# Side-chain choices for a nanobody against a HigA antidote protein

Target sequence: MARSTAAVGPRDWLPNPTPADILLEDFLKPIGMSQTALAKAIGLPPRRINEIVRGKRAVSADIDLRLGRYWRLSDGFWLGLQNSYDLME

Starting nanobody sequence: QVQLVESGGALVQPGGSLRLSCAASGFTTNVAAVRWYRQAPGKEREWVAGINFVLGYKSYEDSVEGRFTISRDDARNTVYLQMNSLKPEDTAVYYCTKIVYDSSRGRALVYWGQGTQVTVSS

Modelled complex:
């Protein structure tokens, strides 16, 4: 059977994860780290992290680099997640 | 084209165990995370567990922590959810999602499957 192009599951209630969602659910929550603690660790005000998590602020190149330095990620890791989300909207 | 296939769902008695599998067909690189969600009839979808592929962090919803274990087998391109001490309230369709990123092209993609039914009933 040729692959089904339409049947990928209940799309309406499984929204694409944002960079904020990935940061919270896959990075912070597993190690019990608060947004305030992350902000302190990367040298930013807690409001900055909170606004990103709430979807009120985009991830900037500076924030991408700070997060990448903290977790030893590739440059552009968070920006790449953000670009894919934005293109799908 | 990547497709995810969940399997391992079954009817089991309370206290029983199941292992769910989330296997990918097709090639994927740079996996950021895999997550399990579930949805019971008439209820909202809920996140169950996740594994961060970049740093290896695992996390669980409070009601399953200690009973469920998420793991990965990279050789088989498969993620497992081991479910022990199952309760009737664990009855749901279980879905996996795979979050893939490609920072060189500035893209991330989310894949998810059709689900596998778990029924816990005496």

The target is an addiction module antidote protein of the HigA family, from Alphaproteobacteria. Its site combines acidic D21 and D26, a hydrophobic patch formed by F27, P30, I31 and W71, a helical face bearing F77, L81 and S84, and a loop around P17. The nanobody meets these with its three binding loops, CDR1 to CDR3, and some framework residues. Numbering runs sequentially along each chain and follows no antibody scheme.

All structures and binding outcomes here are computed predictions, not measurements. Each variant is built from and compared with the incumbent, the best design so far.

## CDR2 and the edges of CDR3

Problem: Binder N52 hydrogen-bonds to the backbone of target D26. What does N52R do?

Solution: It is predicted to weaken binding greatly, and no reliable pose emerges. Despite the acids nearby, arginine may be too long to reproduce that backbone bond.

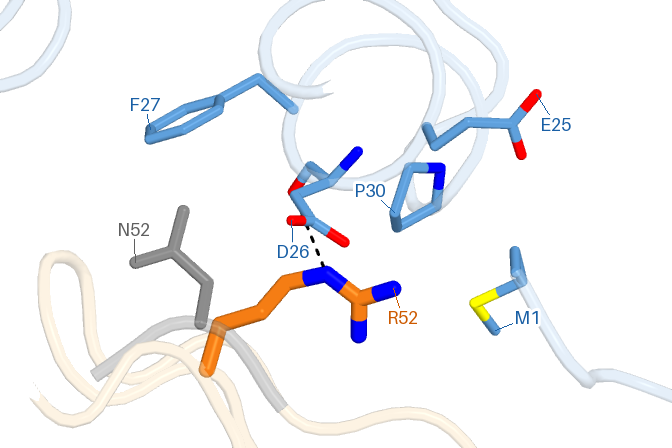
N52R near target E25, D26, F27 and P30, with the old side chain gray, the new one orange and target residues blue. Dashes in these pictures mark polar contacts in a single prediction; the text follows the consensus of the predictions, so the two can differ.

Problem: How does N52L fare, putting something closer to asparagine's size beside target D26?

Solution: The predicted loss is again large, and the pose uncertain. Leucine's side chain cannot hydrogen-bond, suggesting that size alone is insufficient.

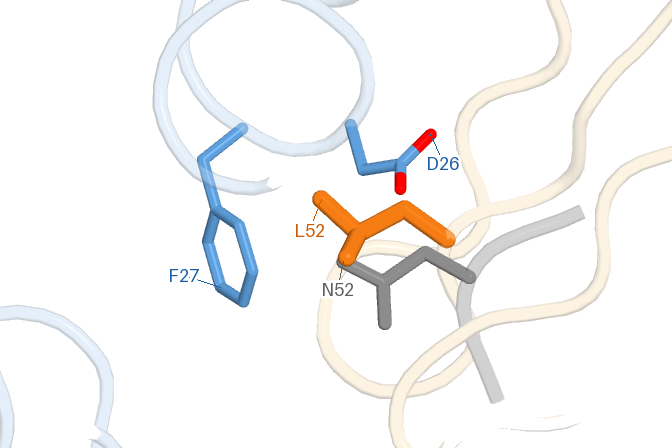
N52L beside target D26 and F27.

Problem: Binder R107 only grazes target G80 and S84. What follows from R107Y?

Solution: This variant is expected to be a weaker binder and cannot be placed with confidence. Arginine's faint contacts do not explain why.

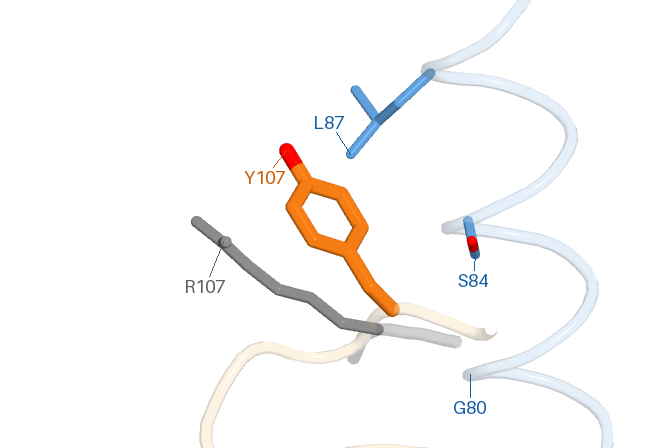
R107Y near target G80, S84 and L87.

Problem: Binder Y57 rests against target F27, P30 and I31 and hydrogen-bonds to W71. What about Y57I?

Solution: Binding is predicted to weaken, with no dependable pose. Isoleucine is hydrophobic, but probably covers less of this patch than an aromatic ring.

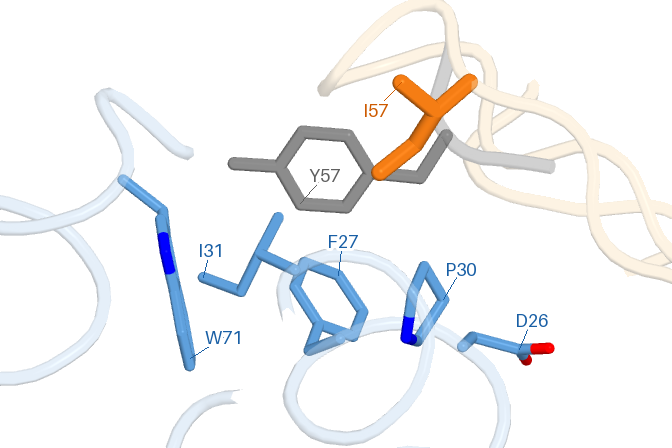
Y57I with target F27, P30, I31 and W71.

Problem: Binder S59 lies against target P30, while binder S103 brushes target G76 and F77. How does S59I/S103R compare?

Solution: It brings a large predicted loss and an unresolved pose. Either larger side chain might crowd the interface.

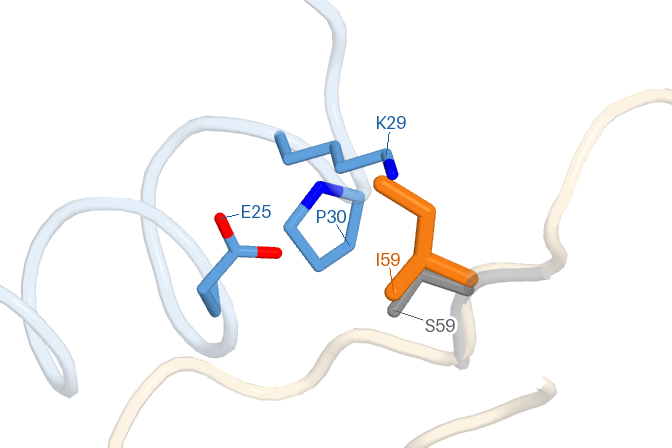
S59I, overlaid on the earlier pose, near target E25, K29 and P30.

## CDR1 and its surroundings

Problem: Binder A32 just reaches target F77. What happens with A32I?

Solution: The mutation is predicted to strengthen binding, and this variant becomes the incumbent. Isoleucine meets target I22, plausibly filling hydrophobic space that alanine leaves empty. The pose shifts, separating binder Y37 from target L14 and binder Y101 from target F77.

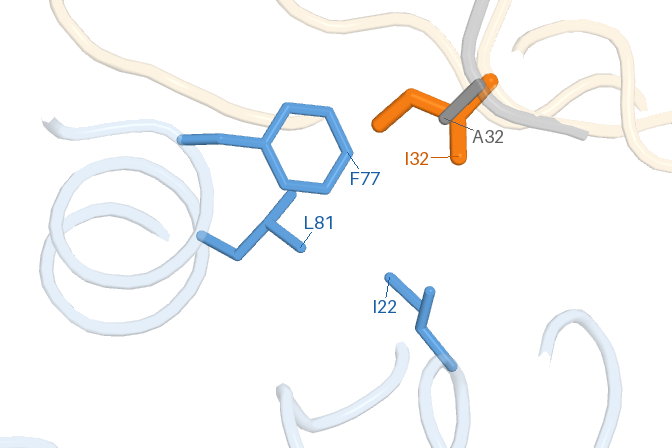
A32I among target I22, F77 and L81.

Problem: Binder L55 contacts target F27 and W71, and binder V110 contacts target P17. What does L55G/V110S do?

Solution: A much weaker binder is expected. G55 makes no lasting contact, while S110 forms a backbone hydrogen bond with target N16. Binder Y57 loses target F27 and W71, although binder I32 and V54 reach F27. Removing leucine may undermine the hydrophobic cluster, but neither mutation is tested alone.

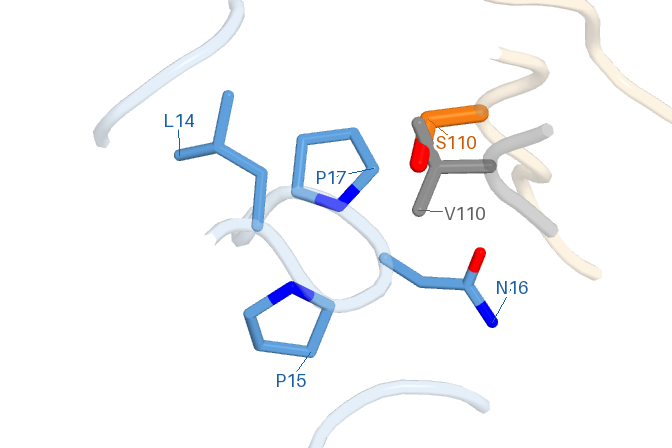
V110S beside target L14, P15, N16 and P17.

Problem: Binder R35 forms salt bridges with target D21 and D26 and touches E25; binder L55 leans on target F27 and W71. Where does R35Y/L55V lead?

Solution: To a large predicted loss, without a trustworthy pose. Tyrosine removes the positive charge and valine shortens the hydrophobic reach, so either could contribute.

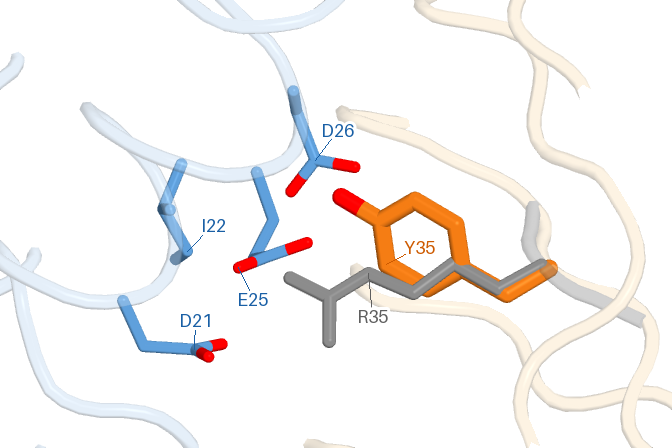
R35Y, overlaid on the earlier pose, near target D21, E25 and D26.

## CDR3 between helix and loop

Problem: Binder A108 makes a backbone hydrogen bond to target S84, and binder V110 sits against target P17. How does A108W/V110Q fare?

Solution: A predicted gain makes this the incumbent, with both mutations joining A32I. In a shifted pose, W108 keeps the backbone bond and presses against target L81 and S84, while Q110 retains target P17. Binder I32 also reaches L81. The broad ring may cover the helix better, though glutamine's share is unknown.

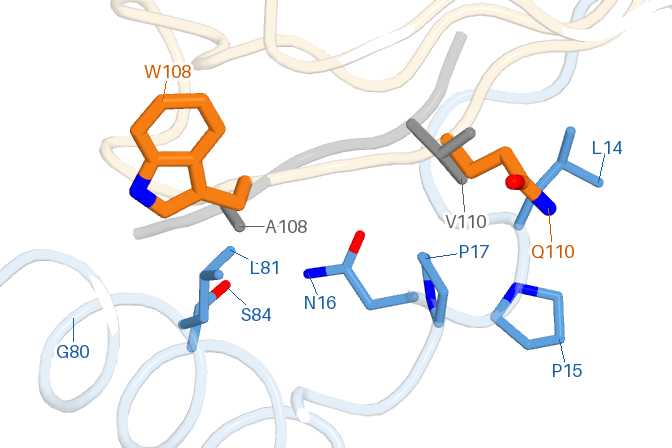
A108W/V110Q with target N16, P17, G80, L81 and S84.

## The hydrophobic patch, the acids and the periphery

Problem: Binder A33 touches target D26, and binder Y57 spans target F27, P30 and I31 while bonding to W71. What comes of A33N/Y57W?

Solution: The pair is predicted to weaken binding sharply. N33 adds a hydrogen bond to D26 and W57 covers the patch, but the pose shifts and binder I32 and I99 lose target I22. The new bond may not repay the disturbed packing; this variant alone cannot say which mutation is responsible.

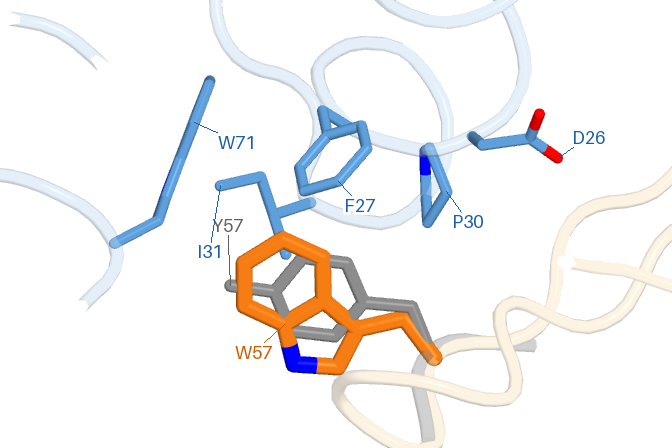
Y57W with target D26, F27, P30, I31 and W71.

Problem: Binder Y57 occupies that same patch, whereas binder R105 has no stable target partner. What about Y57V/R105T?

Solution: Weaker binding is predicted. V57 keeps target P30 and I31 but misses F27 and W71, and T105 stays unengaged. Binder I32 also loses target I22 and L81. Valine's short reach is a plausible, unisolated cause.

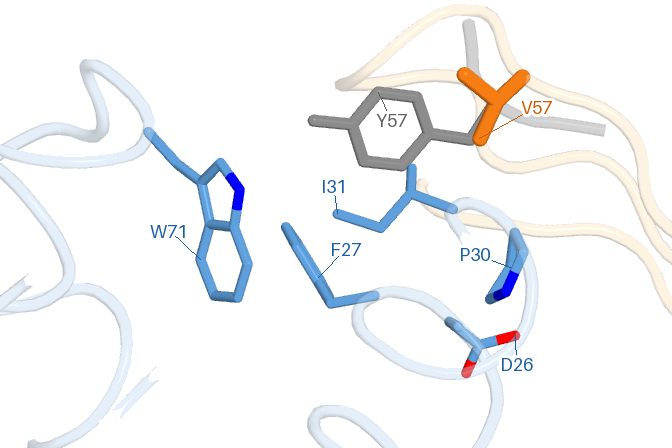
Y57V near target F27, P30, I31 and W71.

Problem: R105D reverses the charge of that unengaged binder residue. Does it matter?

Solution: Predicted binding is essentially unchanged, and the incumbent stays. D105 likewise finds no steady partner and probably faces solvent, although some contacts rearrange elsewhere.

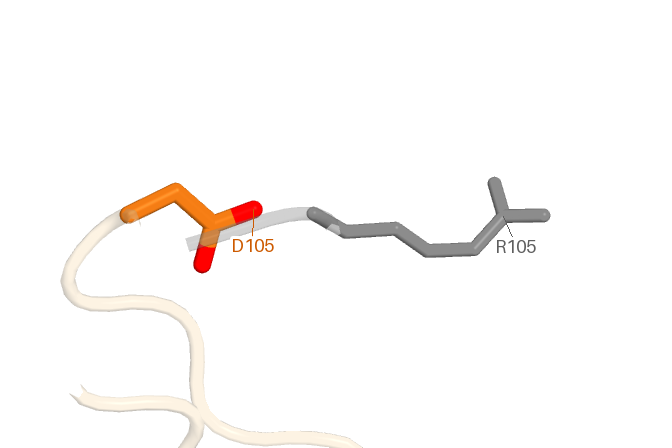
R105D, with the old binder overlaid on the new pose and no target residue close enough to draw.

Problem: Binder Y57 covers the patch around target F27, and binder W108 covers target L81 and S84. What does Y57I/W108A do?

Solution: The predicted loss is large. As the pose shifts, I57 holds only target P30 and I31, and A108 touches L81 without bonding to S84. Y57I is already unfavorable alone in the starting design, and removing another ring may compound the cost.

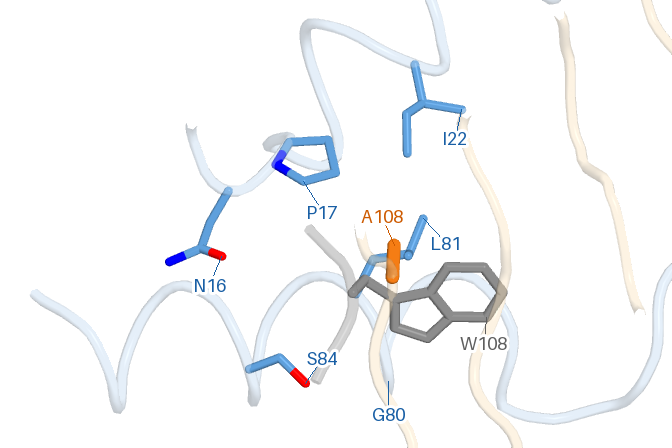
W108A near target P17, I22, L81 and S84.

Problem: Binder R35 pairs with target D21 and D26, and binder S59 adjoins target P30. How does R35K/S59V compare?

Solution: It is expected to be a far weaker binder. K35 bridges only to D26. V59 keeps P30, but binder W47 loses target K29 and binder Y57 loses target F27. Arginine's forked tip may span the acids better than lysine can, though valine could also disturb its neighbors.

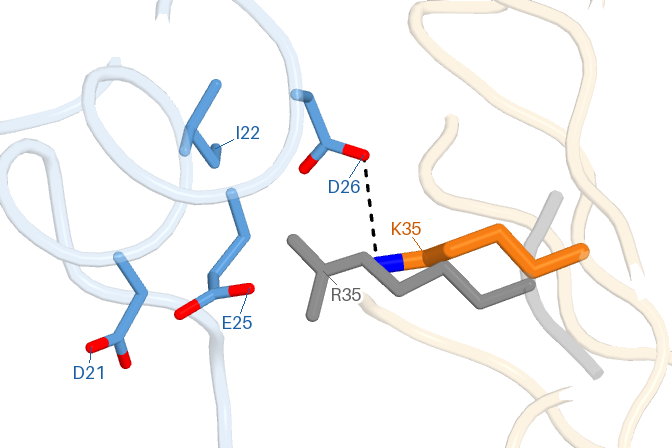
R35K beside target D21, I22, E25 and D26.

Problem: Binder N52 nestles against target D26 and bonds to its backbone. What follows from N52I?

Solution: Binding is predicted to weaken greatly, and the pose is uncertain. Taken with arginine and leucine, this suggests a need for a compact hydrogen-bond donor.

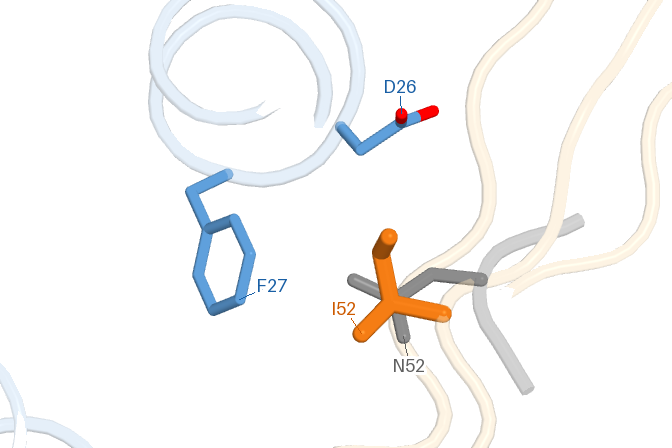
N52I beside target D26 and F27.

## The base of CDR3 and the flank of CDR2

Problem: Binder L109 contacts target M88, and binder Q110 contacts target P17. What happens with L109Y/Q110A?

Solution: The result is a predicted loss. The pose shifts, leaving Y109 skimming target N16 and A110 only lightly touching target P15 to P17. New framework contacts with target P10 and W13 apparently cannot offset the looser CDR3 packing.

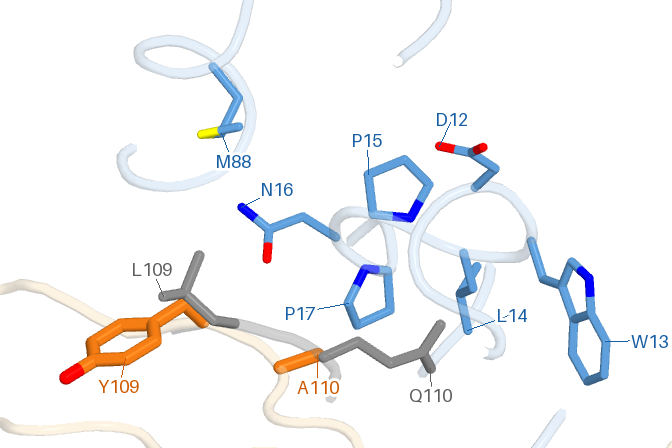
L109Y/Q110A with target W13, P15, N16, P17 and M88.

Problem: Binder Y57 still lies on target F27, P30 and I31 and hydrogen-bonds to W71. What does Y57W do alone?

Solution: It is predicted to strengthen binding and is carried forward. The pose shifts, and W57 keeps the hydrophobic contacts while trading the hydrogen bond for packing against W71. Aromatic coverage thus seems more valuable than tyrosine's hydroxyl. The comparison also implicates A33N in the A33N/Y57W loss, at least when W57 is present.

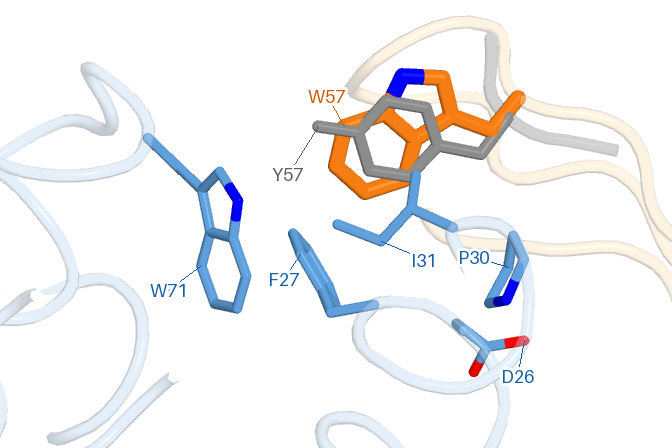
Y57W among target F27, P30, I31 and W71.

## The whole interface

The best design carries A32I/Y57W/A108W/V110Q. It is expected to be a much stronger binder than the start, and its interface is predicted with confidence.

Final sequence: QVQLVESGGALVQPGGSLRLSCAASGFTTNVIAVRWYRQAPGKEREWVAGINFVLGWKSYEDSVEGRFTISRDDARNTVYLQMNSLKPEDTAVYYCTKIVYDSSRGRWLQYWGQGTQVTVSS

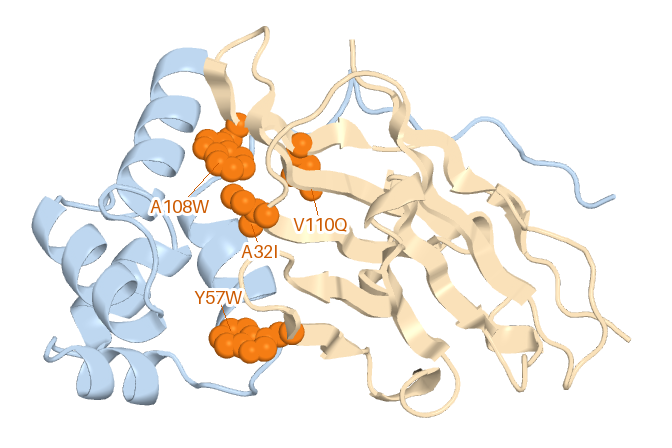
The final complex, with the target pale blue, the binder pale orange and side chains that differ from the start as orange spheres.

What does this target want from a binder? The predictions favor broad hydrophobic coverage around a precise polar center. Binder W57 and L55 cover the patch around target F27 and W71, while binder I32 fits against target I22, F77 and L81. Binder W108, on target L81 and S84, and binder Q110, on target P17, are favored as a pair.

At the center, the predictions favor binder R35 to bridge target D21 and D26, binder N52 to bond to the D26 backbone, and a small alanine at binder position 33. Binder position 105 tolerates charge reversal.

They disfavor smaller aliphatic side chains at binder position 57, long or hydrophobic replacements at 52, asparagine at 33 alongside W57, and tyrosine at 107. Shrinking binder L55, placing a branched hydrophobic residue at 59 and combining L109Y with Q110A also look unfavorable, though that evidence, like the case for R35, comes only from paired mutations.